Biochemist: The target is a DUF5615 domain-containing protein from a Pyrinomonadaceae bacterium, possibly just one domain of it: MKKKILLDHCLDWRLERYLPGHKVVTALDMGWDKVKNGALLSLAEGESFEVFITADQNLQYQQNLSGRTISIIVLVTQRNVLASLIPLAPKVLLTLETIQPGELVEVSA

The starting binder is a nanobody: EVQLVESGGGLVQPGGSLRLSCAASGFTDDYYAMAWFRQAPGKEREGVSGISSNSGLAYYADSVKGRFTISSDNAKNTVYLQMNSLRPEDTAVYYCARSPYGSIGRGREERFDYWGKGTLVTVSS

Co-folded model of the target and the binder:
Amino acid sequence: MKKKILLDHCLDWRLERYLPGHKVVTALDMGWDKVKNGALLSLAEGESFEVFITADQNLQYQQNLSGRTISIIVLVTQRNVLASLIPLAPKVLLTLETIQPGELVEVSA
Amino acid sequence: EVQLVESGGGLVQPGGSLRLSCAASGFTDDYYAMAWFRQAPGKEREGVSGISSNSGLAYYADSVKGRFTISSDNAKNTVYLQMNSLRPEDTAVYYCARSPYGSIGRGREERFDYWGKGTLVTVSS
């Protein structure tokens, strides 16, 4: 049930408080705030992150997820601001219960 | 009613050690980040080290890696900074800071809502 989650730097870091029951770490706190997507996923897997949460909707078209252990949740909103992200948190929590390794799931309002 | 009180500062010779303590009181939430910042005379305040209650992640500024160790004792609501191999450039007022979020921010002051008054560390022969 409890997941180790990496929050992409593009997301408001305060979102972590709305994902109770999980170990949430920001890319900034890992020193990965300037690391590009493919390298970022590899670093995250090397640190045993299970889920990567991002707002980058192009990730699925840019990365081959076959064989990856990390899962991806893409938050889809009109505006990437905390007030728009908070309402997605209940769906993110439900998704975390069922998401499988290497799977990418989009979460929207 | 919330309070952060630093202690353990003082005068020490180069190469010496000090242990700083930050006692937190009045906080009801054990979900936090705690950090040490320092300000030398004539310089901007800078992040030194931080620790997250949620992730357990610890951060160290490059200038102190390998010499300083942050730790916590949740039973005493206290965070410690063990400072070894002290150098004259470590001379500063050291501040304890606390955030209601688990992200340390790697030295970003604006992420911390609560601050102690500081404790002076002087490293001189």
């Amino acid at each position: 049930m409890k997941k180790k989650i990496l929050l992409d730097h593009c997301l408001d870091w305060r979102l972590e408080r709305y994902l109770p029951g999980h170990k949430v770490v920001t890319a900034l706190d890992m020193g990965w705030d300037k690391v590009k997507n493919g390298a970022l996923l590899s670093l995250a897997e090397g640190e045993s992150f299970e889920v990567f949460i991002t707002a980058d909707q192009n990730l699925q078209y840019q990365q081959n997820l076959s064989g990856r252990t990390i899962s991806i949740i893409v938050l889809v909103t009109q505006r990437n601001v905390l007030a728009s992200l908070i309402p997605l948190a209940p769906k993110v929590l439900l998704t975390l219960e069922t998401i499988q390794p290497g799977e990418l799931v989009e979460v929207s309002a | 009613e919330v309070q952060l009180v630093e202690s353990g500062g003082g005068l020490v010779q180069p190469g010496g050690s000090l242990r700083l303590s930050c006692a937190a009181s009045g906080f009801t939430d054990d979900y936090y980040a705690m950090a040490w910042f320092r300000q030398a005379p004539g310089k901007e305040r800078e992040g030194v080290s931080g620790i997250s209650s949620n992730s357990g992640l610890a951060y160290y500024a490059d200038s102190v890696k390998g010499r300083f160790t942050i730790s916590s004792d949740n039973a005493k609501n206290t965070v410690y900074l063990q400072m070894n191999s002290l150098r004259p450039e470590d001379t500063a007022v050291y501040y304890c800071a606390r955030s209601p979020y688990g992200s340390i921010g790697r030295g970003r002051e604006e992420r911390f809502d609560y601050w102690g008054k500081g404790t002076l560390v002087t490293v001189s022969s």

How does it sit on the target?

Structural biologist: Every structure and change in binding here is computed, not measured. Numbering is sequential along each chain, with no antibody scheme.

CDR3 makes most of the contacts. Its Y101 lies against target W13, R14 and R17, while its backbone hydrogen-bonds to target E16, R17 and D29. CDR1 also reaches target R17, and CDR2 meets target K23, D29 and M30. Both chains have a D29.

Biochemist: What happens with N54H and I104L in the binder?

Structural biologist: N54, in CDR2, grazes target H22, K23 and V24, and I104, in CDR3, bonds through its backbone to target D29. Predicted affinity decreases sharply from the starting design, the current lead. No reliable binding pose emerges, and neither substitution can be singled out.

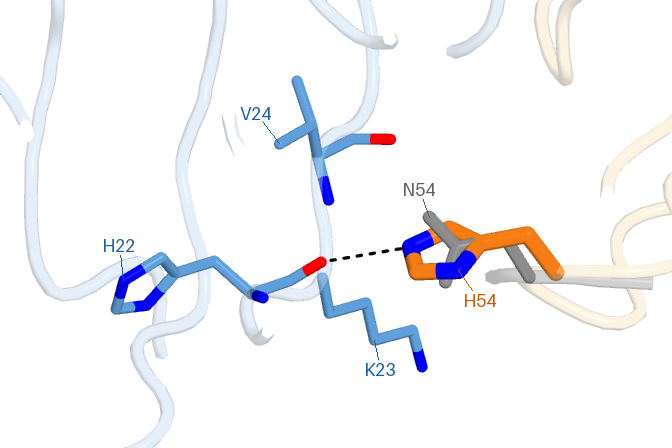
N54H beside target H22, K23 and V24, with the old side chain gray, the new one orange and target residues blue. Dashes in these pictures mark polar contacts in a single prediction; only those that persist from model to model count as bonds in the text.

Biochemist: And Y31N with R111L?

Structural biologist: Y31, in CDR1, rests on target R17, and R111, in CDR3, on target W13. This mutant shows a large decrease in predicted affinity and cannot be placed confidently. Either smaller side chain may cover its partner less well.

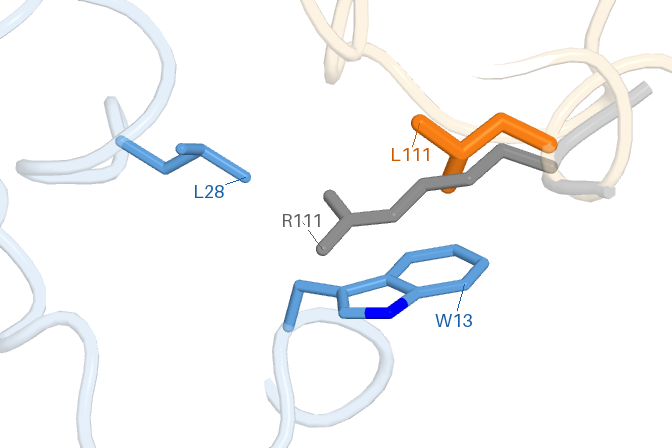
R111L near target W13 and L28.

Biochemist: What about P100W with S103R, in CDR3?

Structural biologist: The P100 backbone bonds to target R17. S103 touches target W13 and hydrogen-bonds to target E16 by its backbone and target D29 by its hydroxyl. Predicted affinity decreases steeply, leaving the pose uncertain. Both replacements are bulkier, so crowding is plausible.

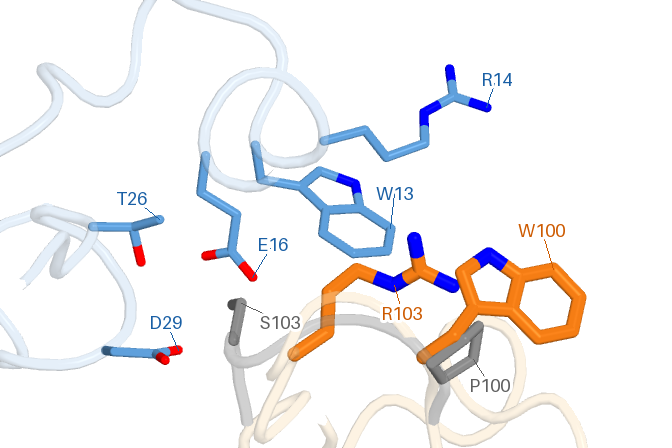
S103R and P100W overlaid on the earlier pose, with target W13, R14, E16, T26 and D29.

Biochemist: What does Y101I do?

Structural biologist: Y101 nestles among target W13, R14 and R17. Replacing it decreases predicted affinity greatly, with no dependable pose. A flat ring can stack against tryptophan and arginine, which branched isoleucine probably cannot imitate.

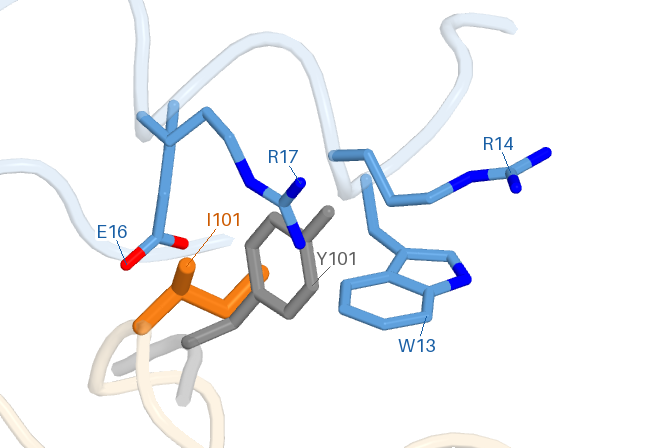
Y101I among target W13, R14, E16 and R17.

Biochemist: And S55A, in CDR2?

Structural biologist: S55 touches target K23 and bonds to it through its own backbone. Predicted affinity decreases sharply, and the binding mode is unresolved. Alanine could keep a backbone bond, so the contacts do not explain such a loss.

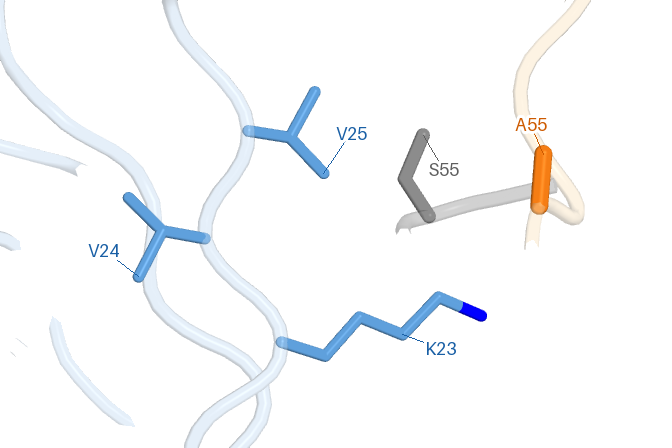
S55A overlaid on the earlier pose, beside target K23, V24 and V25.

Biochemist: How does R111K fare?

Structural biologist: R111 leans on target W13. With lysine, predicted affinity decreases greatly and no pose is trustworthy. The charge is retained, which suggests that arginine's flat guanidinium group is what suits the tryptophan ring.

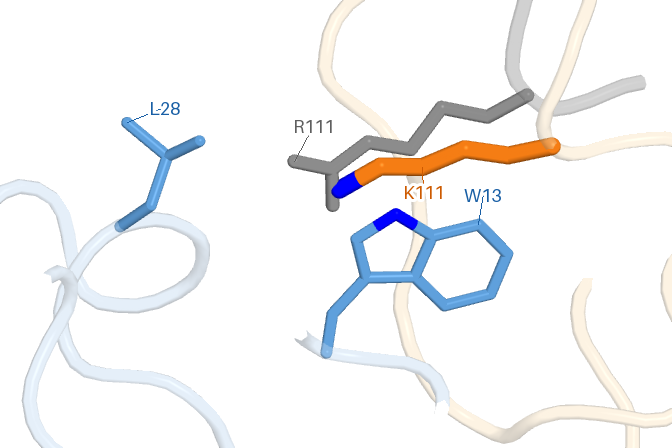
R111K beside target W13 and L28.

Biochemist: What about D29L in the binder's CDR1?

Structural biologist: That aspartate forms a salt bridge with target R17. The decrease in predicted affinity is large. The mutant's placement is uncertain, but removing the arginine's charge partner is the likely cause.

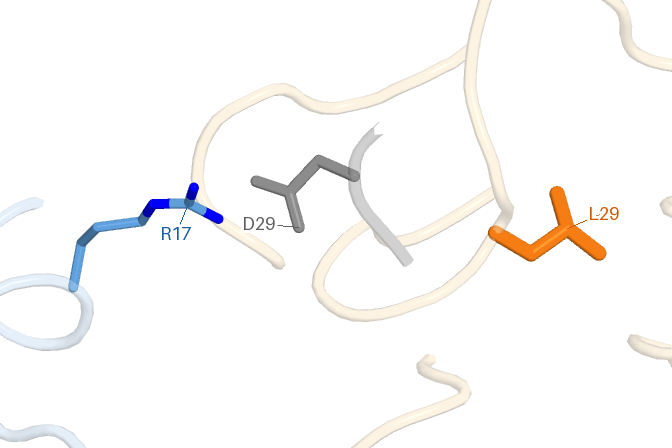
Binder D29L overlaid on the earlier pose, with target R17.

Biochemist: And G105L, in CDR3?

Structural biologist: The G105 backbone bonds to target D29. Predicted affinity decreases steeply, without a reliable pose. The loop may need glycine's small size or flexibility to approach so closely.

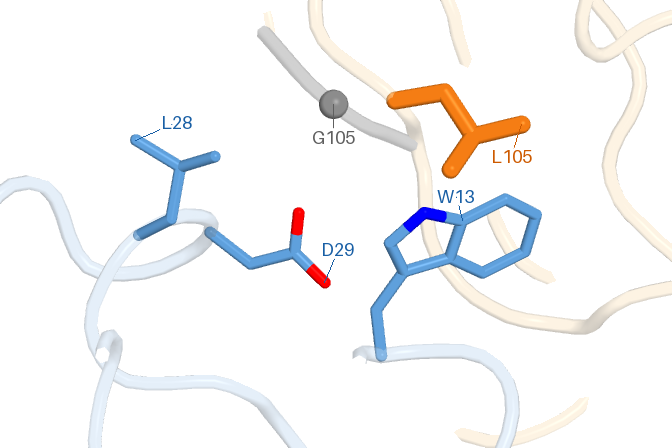
G105L near target W13, L28 and D29.

Biochemist: What comes of I104N with R108F?

Structural biologist: I104 has its backbone bond to target D29, and R108, also in CDR3, lies against target L28. Together the substitutions decrease predicted affinity greatly. With no convincing pose and two changes, the cause stays open.

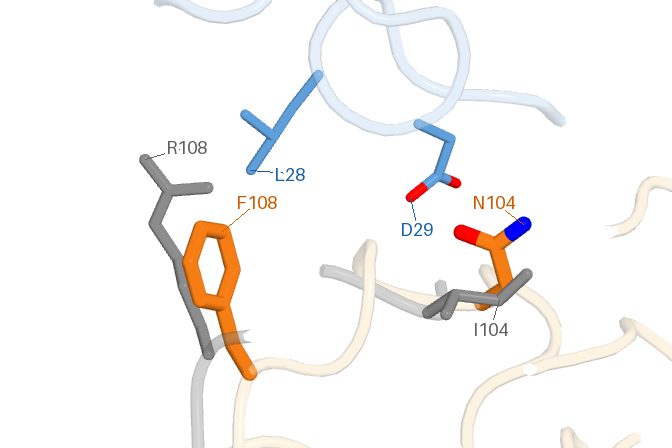
R108F and I104N with target L28 and D29.

Biochemist: And R111Y?

Structural biologist: The arginine rests on target W13. With tyrosine, predicted affinity increases, and this mutant becomes the current lead. Y111 touches both W13 and L28 on the target. Its ring probably supplies the flat face that lysine and leucine lack, while covering more hydrophobic surface.

Elsewhere, binder N54 gains a hydrogen bond to the target V24 backbone, and S55 loses its bond to target K23. The binder's S103 hydroxyl switches from target D29 to E16.

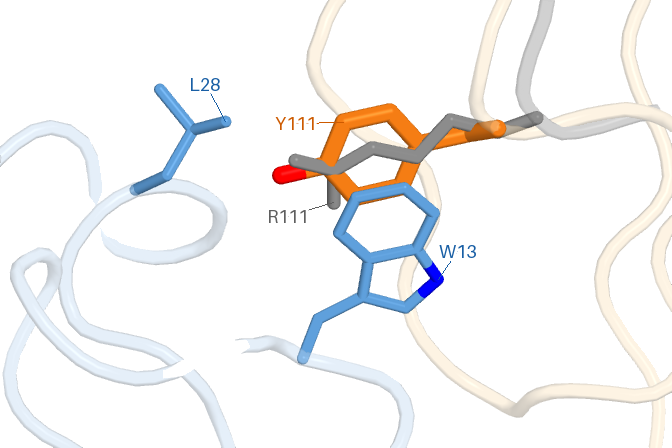
R111Y beside target W13 and L28.

Biochemist: What does P100R do on that background?

Structural biologist: P100 bonds through its backbone to target R17. Predicted affinity is essentially unchanged, so the current lead keeps proline. R100 only brushes target R17, suggesting that its side chain adds little.

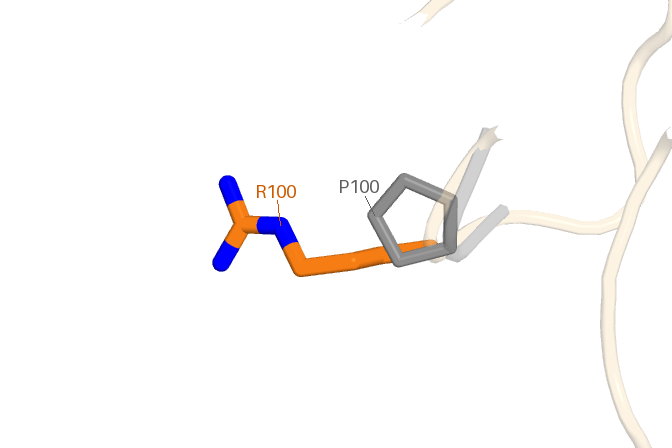
P100R, with no target residue close enough to draw.

Biochemist: And N54S?

Structural biologist: N54 now hydrogen-bonds to the target V24 backbone. Predicted affinity decreases. S54 merely grazes target K23, although binder Y31 picks up contact with target E16. Serine is probably too short to make asparagine's bond.

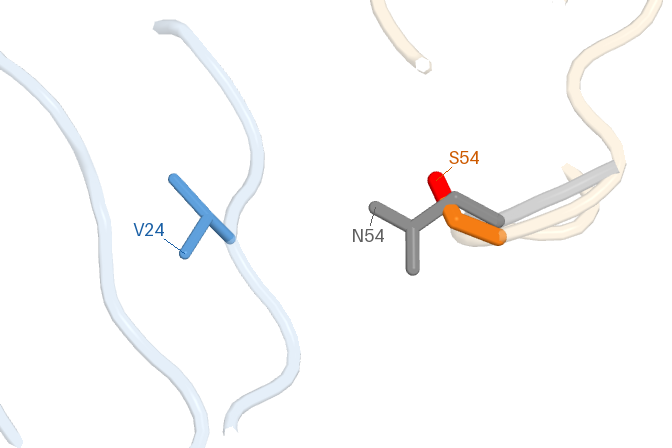
N54S beside target V24.

Biochemist: What about P100R together with F112Y?

Structural biologist: P100 has its backbone bond to target R17, while F112, in CDR3, makes no consistent target contact. Predicted affinity increases, and both substitutions join R111Y in the current lead. R100 keeps the backbone bond, and Y112 also lacks a steady partner. Since P100R alone is neutral, the gain seems to need F112Y, by itself or in combination, but the contacts do not explain it.

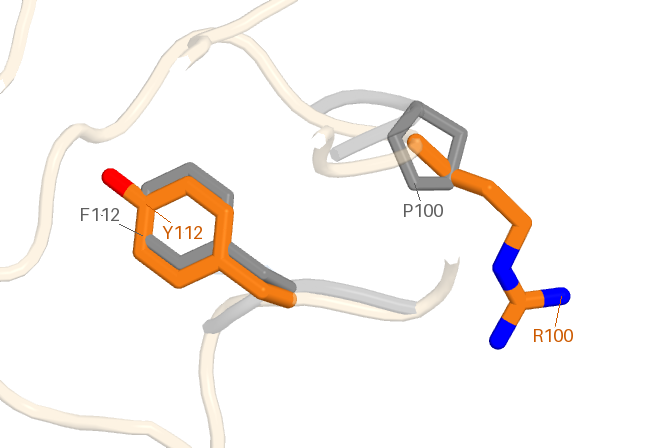
P100R and F112Y, with no target residue near enough to show.

Biochemist: How do N54Y and S103N fare?

Structural biologist: N54 bonds to the target V24 backbone. S103 touches target W13 and holds target E16 by both backbone and hydroxyl. Predicted affinity decreases sharply. Y54 instead lies against target K23 and V25, while N103 bonds to target E16, V24 and T26 and touches target D29.

Meanwhile, binder D29, Y31 and R100 all lose their interactions with target R17. The larger side chains may shift the nanobody, gaining local contacts at the expense of that anchor.

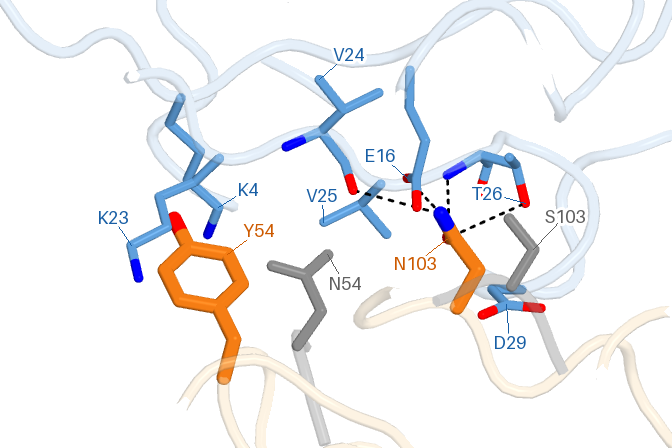
S103N and N54Y with target K4, E16, K23, V24, V25, T26 and D29.

Biochemist: And Y101L with S103K?

Structural biologist: Y101 contacts target W13, R14, E16 and R17, and S103 shares W13 and E16. There is a large decrease in predicted affinity, and no clear pose. Losing the ring, crowding the serine's site or both could be responsible.

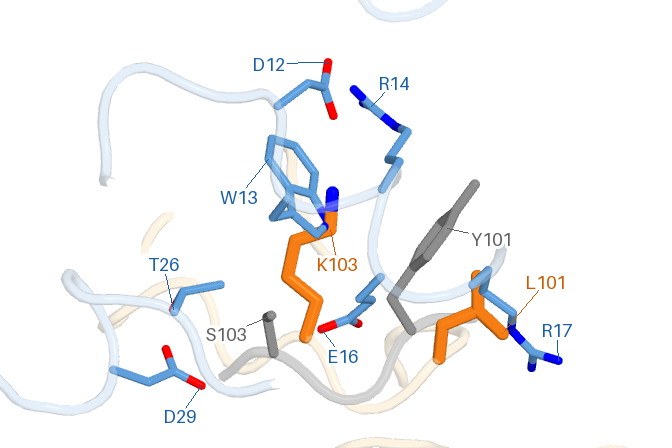
Y101L and S103K overlaid on the earlier pose, with target W13, R14, E16, R17 and nearby residues.

Biochemist: What does N54R do?

Structural biologist: It replaces the asparagine bonded to the target V24 backbone. Predicted affinity decreases greatly. R54 only skims target H22 and K23. Taken with serine, this suggests that the bond needs a polar group at asparagine's particular reach.

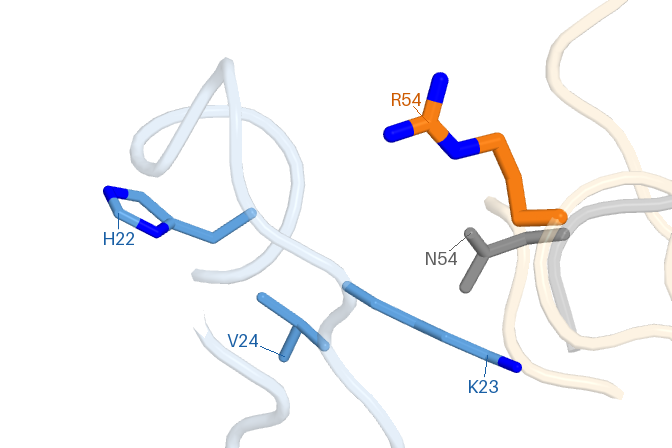
N54R near target H22, K23 and V24.

Biochemist: And R100Y?

Structural biologist: R100 bonds through its backbone to target R17. Predicted affinity holds about level, and the current lead keeps arginine. Y100 retains the bond and also rests against R17, while binder Y31 gains a hydrogen bond to target E16. These extra contacts apparently bring no net benefit.

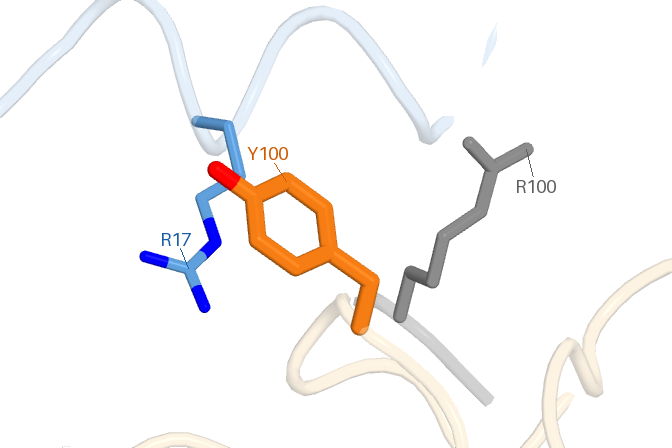
R100Y beside target R17.

Biochemist: What about I104V with G105R?

Structural biologist: Both original residues bond through their backbones to target D29, and I104 also presses against it. Predicted affinity decreases steeply. Those contacts survive, and R105 reaches target W13. However, binder N54 loses its bond to target V24, Y111 leaves target L28, and the S103 hydroxyl returns from target E16 to D29. Bulk at 105 may displace its neighbours, consistent with G105L, though valine could contribute.

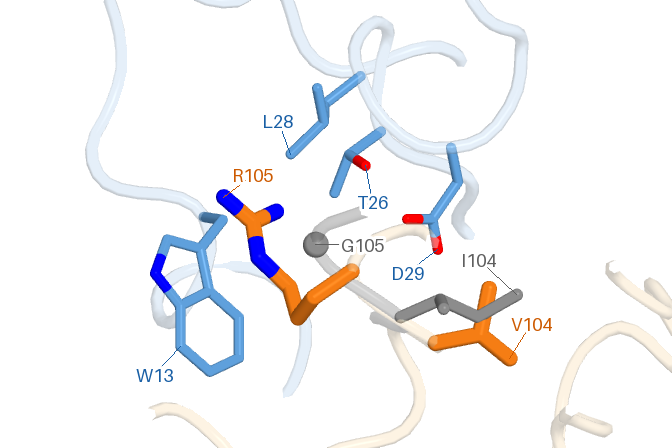
G105R and I104V with target W13, T26, L28 and D29.

Biochemist: And N54G with R106Q?

Structural biologist: N54 bonds to target V24, and R106, in CDR3, lies across target L28, D29 and G31. For this mutant, predicted affinity decreases greatly. Q106 still touches target L28 and D29 and bonds to the latter's backbone, but G54 only brushes target K23, and binder Y31 leaves target R17. Losing asparagine's bond is a likely contributor, though R106Q is not tested separately.

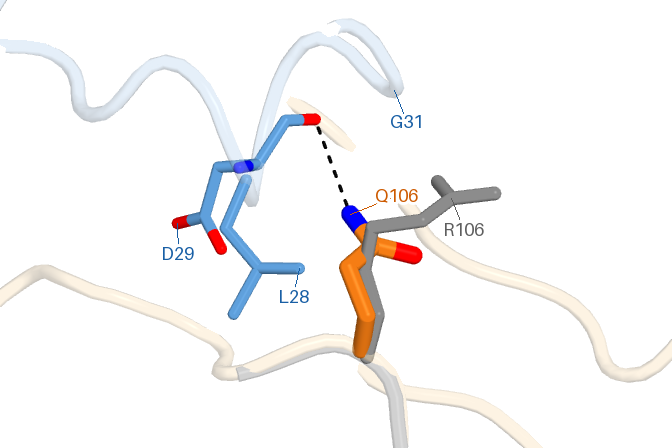
R106Q beside target L28, D29 and G31.

Biochemist: Which design is best overall?

Structural biologist: The one carrying P100R, R111Y and F112Y. Its predicted affinity is far higher than the starting design's, and its modelled interface is moderately confident. Its sequence is: EVQLVESGGGLVQPGGSLRLSCAASGFTDDYYAMAWFRQAPGKEREGVSGISSNSGLAYYADSVKGRFTISSDNAKNTVYLQMNSLRPEDTAVYYCARSRYGSIGRGREEYYDYWGKGTLVTVSS

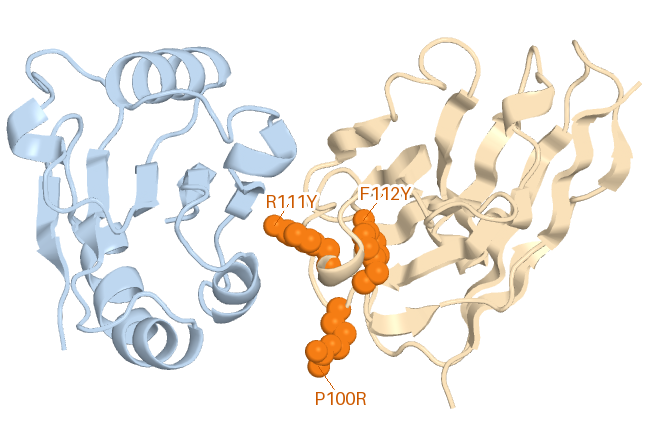
The whole final complex, with the target pale blue, the binder pale orange and the side chains changed by P100R, R111Y and F112Y as orange spheres.

Biochemist: So what does this target want from a binder?

Structural biologist: The predictions favor flat aromatic side chains around target W13, with binder Y101 extending to target R14, E16 and R17, and Y111 to target L28. They favor small residues at binder 103 and 105, where the CDR3 backbone bonds to target E16 and D29. Outside CDR3, they favor aspartate at binder 29 opposite target R17, and asparagine at binder 54 for the target V24 backbone. Binder position 100 accepts proline, arginine or tyrosine, and tyrosine at 112 appears helpful alongside R100.

The changes to avoid, on these predictions, are aliphatic replacements at binder 101 or 111, bulk at 103 or 105, loss of the charge at 29, and a shorter or larger side chain at 54.